Q: What is the target, and where does the binder sit?

A: It is a PPC domain-containing DNA-binding protein from an unclassified Spiroplasma, possibly just one domain of it. The site consists mainly of strands, with neighbouring loops and helix residues.

Q: Here is the target sequence: MKIKKMIGNKYALIIEKDEMIIKTLEQFAIKENIGMAQFQMIGAITNVTLGYIPKKSTDYVKKIFLEQYELLSTIGTIIWDEKDRNKPIIHCHTTFGNDNFNVIGGVIC

And the starting 70-residue minibinder: DQYILVLLMDDRGGKLTEEELKEYAKQMNEVWEELKKDAKDDKEARKAKQMVATMFQRQLLQNKRSSSNQ

The two are predicted to dock like this:
């Protein structure tokens, strides 16, 4: 990942082709000692895993999407575990499009 | 190939003053220069420029939105 600290309490991150989104954001949050934050993303993604919790379950159902997709509306937050100050919690909600203009969305894992 | 630009801010972030916007624009151009270093061809460099321009335009719209509500 490439990190640039910006004016106005902002950062620009470049997530590179072989990097997993959630792991990269966790590493960023620790490395830069980020407080509570919000973020948005733009670009193209591959090998993304989405999850959601079915109506009668306490567990995420996960699906892997191996193709390349265009990120559409992709936003999230960084918070910290109250019991483990070195454990960032990344919530990232995404929509992305395929080559048939279908939109797929979920929580990035 | 995956290529993702993330714009992140802490919970105090948001609007920039006119002077801060000038510095922000300079910093966004530096982000584009960094993306360009890794671009394999002119197509990837042009895509990187469009990604940076999109993020800069979003900040401009965020700043302008308050003004239009008055």
């Amino acid at each position: 990942m490439k990190i640039k600290k910006m004016i106005g309490n902002k950062y620009a991150l470049i997530i590179e082709k072989d990097e997993m989104i959630i792991k990269t954001l966790e590493q960023f949050a620790i490395k830069e000692n980020i407080g509570m934050a919000q973020f948005q993303m733009i670009g193209a993604i591959t090998n993304v895993t989405l999850g959601y919790i079915p109506k009668k379950s306490t567990d995420y159902v996960k699906k892997i999407f191996l193709e390349q997709y265009e990120l559409l509306s992709t936003i999230g937050t960084i918070i910290w575990d109250e019991k483990d100050r070195n454990k960032p919690i990344i919530h990232c909600h995404t929509t992305f499009g395929n080559d048939n203009f279908n939109v797929i969305g979920g929580v990035i894992c | 190939d995956q290529y993702i630009l993330v714009l992140l801010m802490d919970d105090r972030g948001g609007k920039l003053t006119e002077e801060e916007l000038k510095e922000y624009a300079k910093q966004m151009n530096e982000v584009w220069e960094e993306l360009k270093k890794d671009a394999k061809d002119d197509k990837e460099a042009r895509k990187a420029k469009q990604m940076v321009a999109t993020m800069f335009q979003r900040q401009l719209l965020q700043n302008k939105r308050s003004s239009s509500n008055q």

How do they fit together?

A: The binder's first strand pairs with target strands on both sides, and its two helices lie against the flanking surfaces. All structures and changes in binding here are predictions, not measurements.

Q: What happens to affinity when Y3Q/M9Q/K47R is introduced into the binder?

A: Predicted affinity rises. Binder Gln3 keeps its backbone pairing, while Gln9 and the unchanged Gln59 gain hydrogen bonds to target Lys10. In the second helix, Arg47 forms a salt bridge with target Glu70, where lysine made no steady contact. These polar pairings plausibly help, though none is tested alone. This variant becomes the current lead.

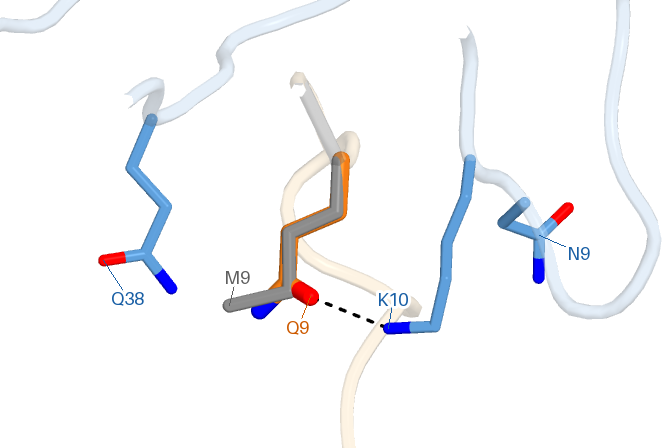
M9Q beside target Asn9, Lys10 and Gln38, with the old side chain gray, the new one orange and target residues blue. These views use one predicted model apiece and draw its polar contacts as dashes; the description keeps to bonds found in a majority of the models.

Q: Evaluate D1S/L7M/L8I: better binder, worse, or equivalent?

A: Better, by prediction. On the binder strand, Ile8 trades leucine's contacts with target Ala37 and Ile78 for Tyr11 and Leu13, keeping Phe28 and Phe39. Its branched side chain may suit both the strand and this hydrophobic patch. Met7 preserves the old contacts, and Ser1 gives up a salt bridge to target Lys17. All three replacements carry forward.

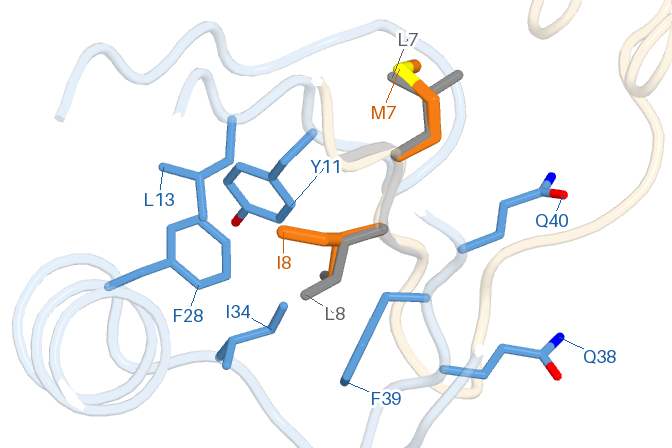
L8I and L7M with target Tyr11, Leu13, Phe28, Phe39 and Gln40.

Q: Does M28H/E30R/E34Y cost us anything in binding?

A: Yes, a large predicted loss, with no reliable pose. In the current lead's first helix, Met28 touches target Met6, while Glu30 and Glu34 form salt bridges with target Lys4 and Lys2. Removing both acids and adding a positive charge probably suits those lysines poorly.

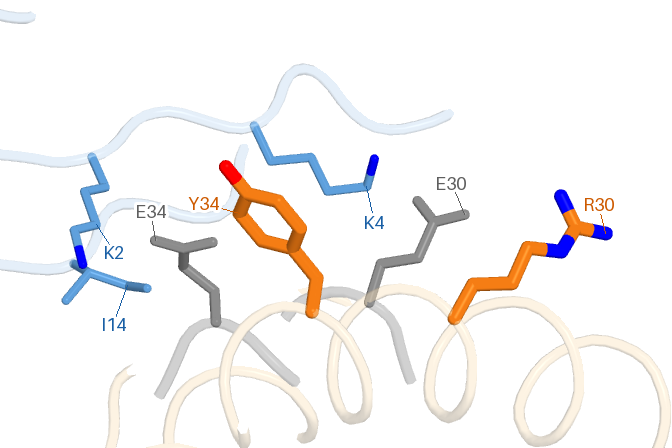
E34Y and E30R, laid onto the earlier design's pose, with target Lys2, Lys4 and Ile14.

Q: What does L5M/M7Y/R58N do to affinity?

A: It lowers predicted affinity sharply, and the binder's placement becomes uncertain. Binder Leu5 and Met7 pair with the backbone of target Ile42 and Gln40, and Arg58 hydrogen-bonds to Gln40. Tyrosine may crowd the strand, or asparagine may fall short.

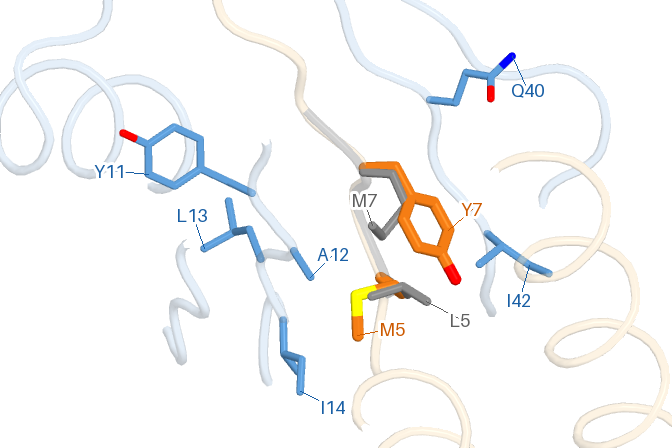
M7Y and L5M near target Ala12, Gln40 and Ile42.

Q: Does V6M/E20Y/E23L do anything to binding at all?

A: Yes, it greatly weakens it in the model. Binder Met6 keeps valine's hydrophobic neighbours and reaches target Leu25 too, possibly overfilling the space. In the first helix, Tyr20 still touches target Ile7, but Leu23 loses that contact. These changes don't clearly explain so large a drop.

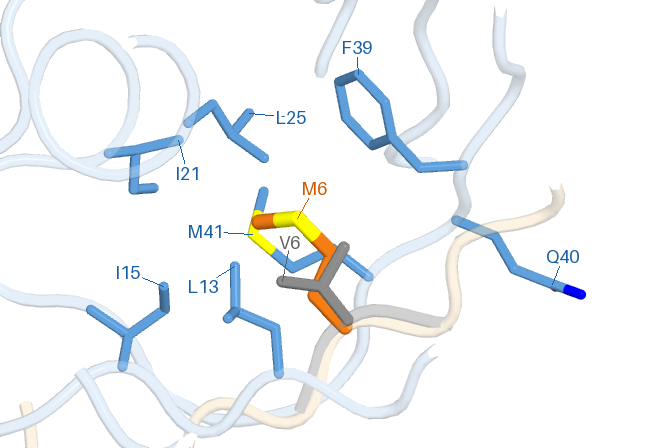
V6M among target Leu13, Ile15, Leu25, Phe39 and Met41.

Q: Compare D11Y/L16Y/D38R with the current lead: which binds more tightly?

A: The current lead, by a wide predicted margin; the variant has no trustworthy pose. In the binder's loop, Asp11 pairs with the backbone of target Met36, and Leu16 rests against target Lys10. The tyrosines may be too bulky there, and Arg38 would turn a salt bridge with target Lys2 into repulsion.

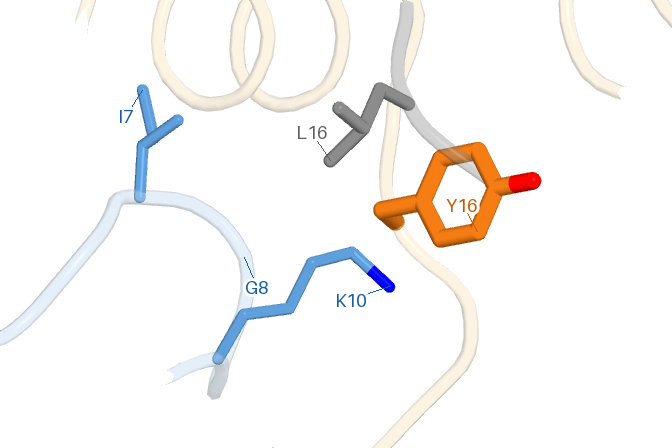
L16Y, laid onto the earlier design's pose, with target Ile7, Gly8 and Lys10.

Q: What happens to affinity with Q27E/M55I/R58I?

A: Predicted affinity falls steeply. Binder Glu27 keeps glutamine's contacts with target Lys4, Met6 and Ile7. The second helix is the likelier cause: Ile55 no longer reaches target Met41, and nonpolar Ile58 cannot supply arginine's hydrogen bond to target Gln40.

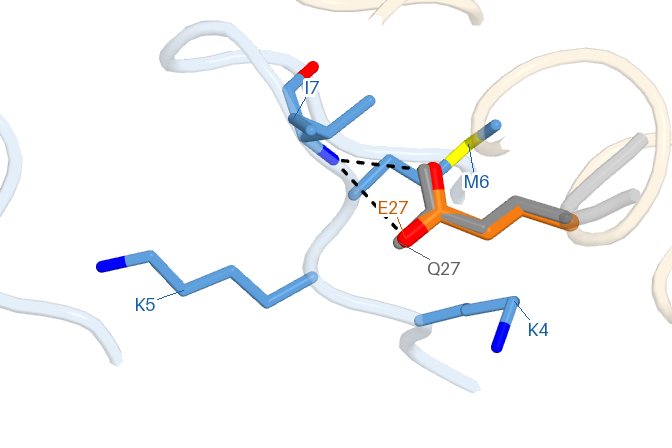
Q27E beside target Lys4, Met6 and Ile7.

Q: Is Q27W/E30Q/R58M better, worse, or equivalent?

A: A far worse binder by prediction, with no dependable placement. Tryptophan may not fit where binder Gln27 hydrogen-bonds to the backbone of target Ile7. Gln30 lacks the charge that paired with target Lys4, and Met58 lacks arginine's donors for target Gln40.

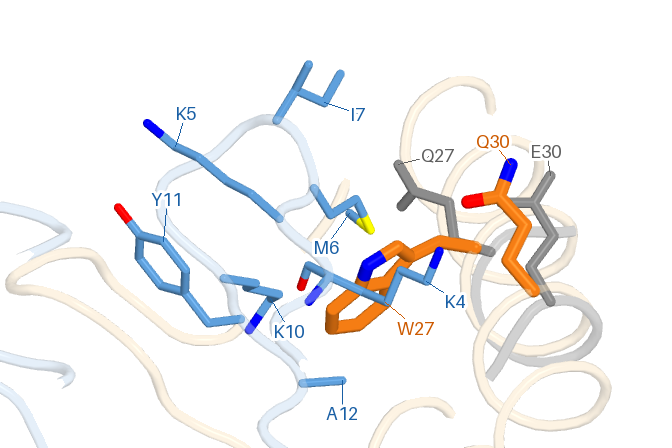
Q27W and E30Q near target Lys4, Met6 and Ile7.

Q: Does I4R/D10E/M55I cost any binding?

A: Yes, some binding is predicted to be lost. Binder Ile4 sits in a hydrophobic pocket. Arginine there hydrogen-bonds to the backbone of target Glu16 and Glu19 but abandons Ile21 and Ile45, probably a poor trade. Binder Glu10 gains a hydrogen bond to target Gly35, while Ile55 again misses target Met41.

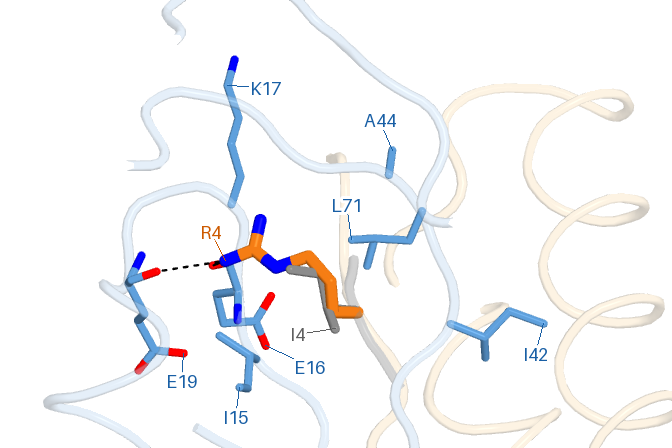
I4R with target Ile15, Glu16, Glu19, Ala44 and Leu71.

Q: What does L5I/Q27F/L35H do to affinity?

A: It lowers it greatly in the prediction, and the pose shifts. Binder Ile5 keeps its backbone pairing, but Phe27 loses the contacts with target Lys4, Met6 and Ile7, and His35 leaves target Ile14. The first helix seems to lose its footing.

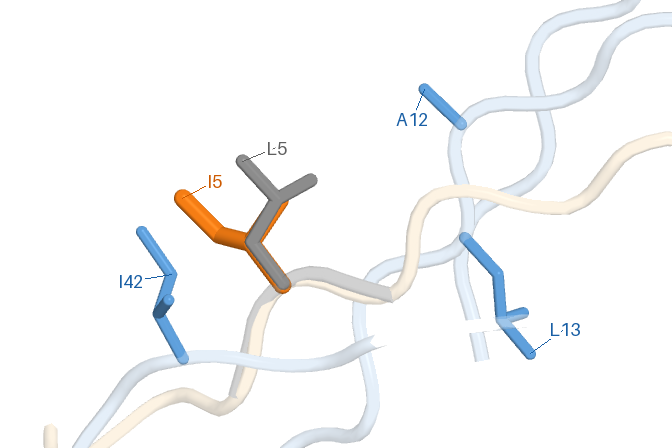
L5I beside target Ala12, Leu13 and Ile42.

Q: Does D10Q/A25G/Q27E affect binding at all?

A: Yes, it is predicted to weaken it. Binder Gln10 and Glu27 keep the old contacts, and position 25 has no steady contact either way, so the interface doesn't explain the loss. Glycine may destabilize the first helix.

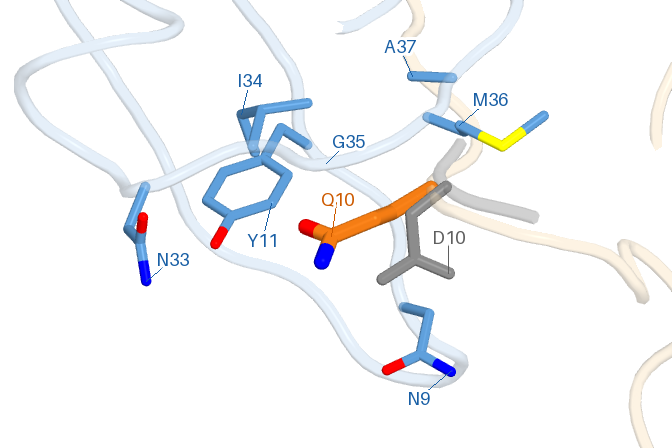
D10Q with target Asn9, Tyr11 and Ile34.

Q: Which binds more tightly, I4M/R12K/T54I or the current lead?

A: Neither; they look equivalent in the predictions. Binder Met4 touches the same pocket residues as isoleucine, suggesting that another nonpolar side chain can serve. Lys12 leans on target Asn9, which arginine only grazed, and Ile54 stays against target Ile42. The current lead is kept.

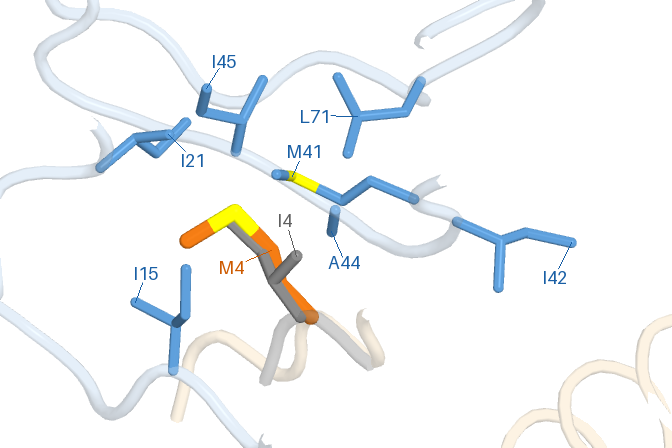
I4M among target Ile15, Ile21, Met41, Ile45 and Leu71.

Q: What happens to affinity when Q3M/L5F/E34P goes in?

A: Computed affinity falls sharply, and the pose is unresolved. Binder Gln3 had little contact to lose, but Phe5 may crowd the paired strand. Pro34 removes the salt bridge to target Lys2 and probably distorts the first helix.

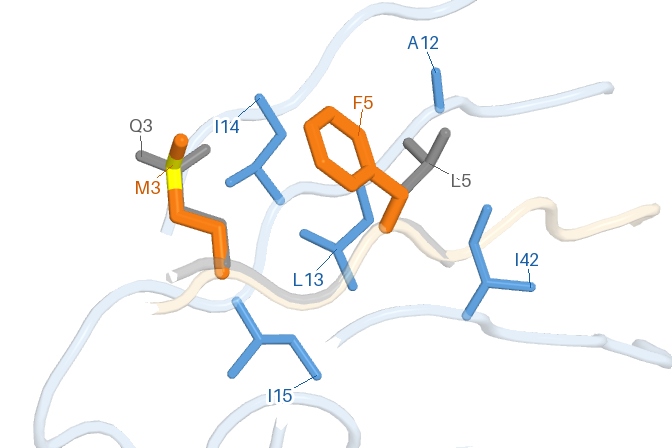
L5F and Q3M near target Ala12, Ile14 and Ile42.

Q: Evaluate Q2N/Y24F/Q27E: better, worse, or equivalent?

A: A better binder, as modelled. Near the binder's tip, Asn2 hydrogen-bonds to target Gln68, where glutamine only brushed the target. Binder Gln3 also gains a hydrogen bond to target Glu16. Phe24 and Glu27 keep the old contacts. The new hydrogen bonds may account for the gain, and Glu27's presence suggests that its earlier losses came from the accompanying replacements. This variant becomes the current lead.

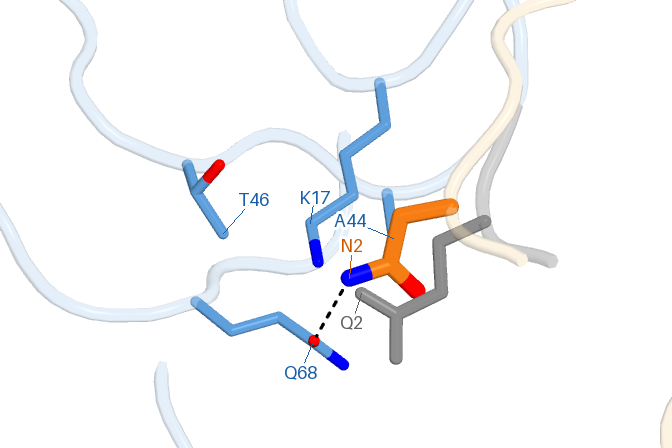
Q2N with target Lys17, Ala44, Thr46 and Gln68.

Q: Does I4R/R12G/E23Q cost us anything?

A: Yes, a great deal of predicted binding. Binder Arg4 loses target Ile21, Ile45 and Leu71, again pointing to a mismatch with the pocket. Gly12 drops a backbone hydrogen bond to target Asn9, while Gln23 stays against target Ile7.

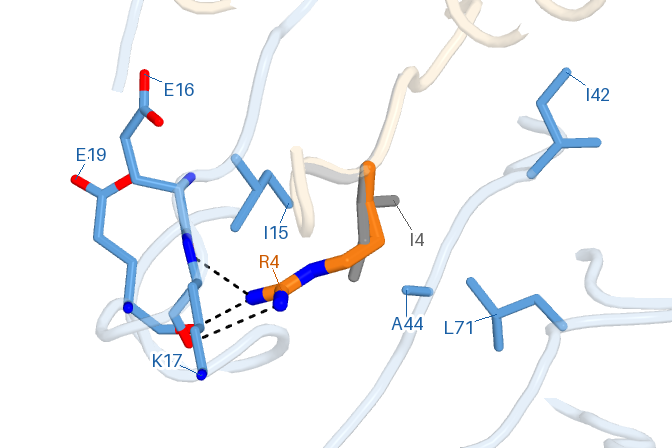
I4R beside target Ile15, Glu16, Glu19 and Leu71.

Q: What does I4R/D10E/M55I do to this lead's affinity?

A: It lowers predicted affinity greatly. Binder Arg4 gives up the same pocket contacts, and Ile55 loses target Met41. Glu10 adds contacts with target Tyr11 and Ile34, apparently too little to compensate.

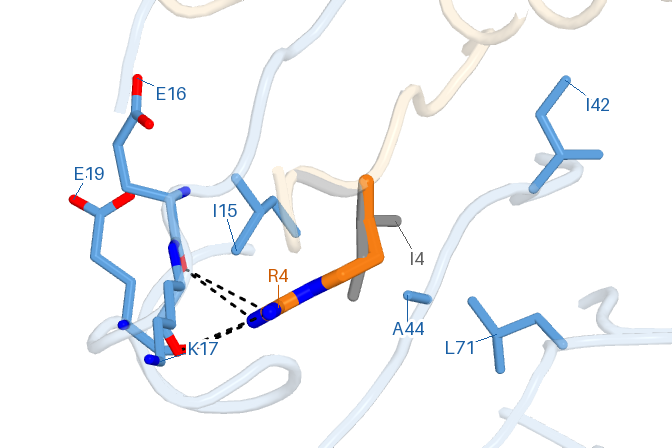
I4R near target Ile15, Glu16, Glu19 and Ala44.

Q: Which design is best overall?

A: The one carrying D1S/Q2N/Y3Q/L7M/L8I/M9Q/Y24F/Q27E/K47R. It is predicted to bind far better than the start, with a confidently modelled interface.

Its sequence is: SNQILVMIQDDRGGKLTEEELKEFAKEMNEVWEELKKDAKDDKEARRAKQMVATMFQRQLLQNKRSSSNQ

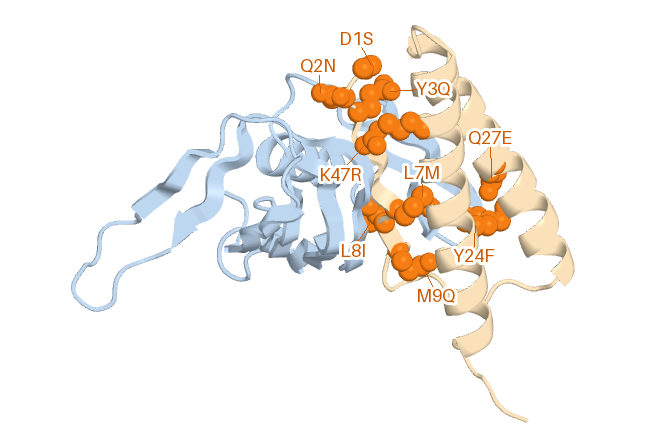
The final complex, with the target pale blue, the binder pale orange and side chains that differ from the start as orange spheres.

Q: What does this target want from a binder?

A: The predictions favor a paired strand with nonpolar side chains at binder positions 4, 6 and 8, facing target residues such as Ile21, Met41 and Phe39. Around it they favor polar partners: binder Asn2 for target Gln68, Gln9 for target Lys10 and Arg47 for target Glu70.

In the binder's first helix, they favor glutamate or glutamine at 27, Leu35 against target Ile14, and acids at 30, 34 and 38 facing target Lys4 and Lys2. In the second, they favor Met55 reaching target Met41 and Arg58 bonding to target Gln40.

They disfavor arginine at binder position 4, aromatics at 5, 7 or 27, positive charge facing the target lysines, and proline or glycine within the first helix. Because every variant combines replacements, each of these preferences remains an inference.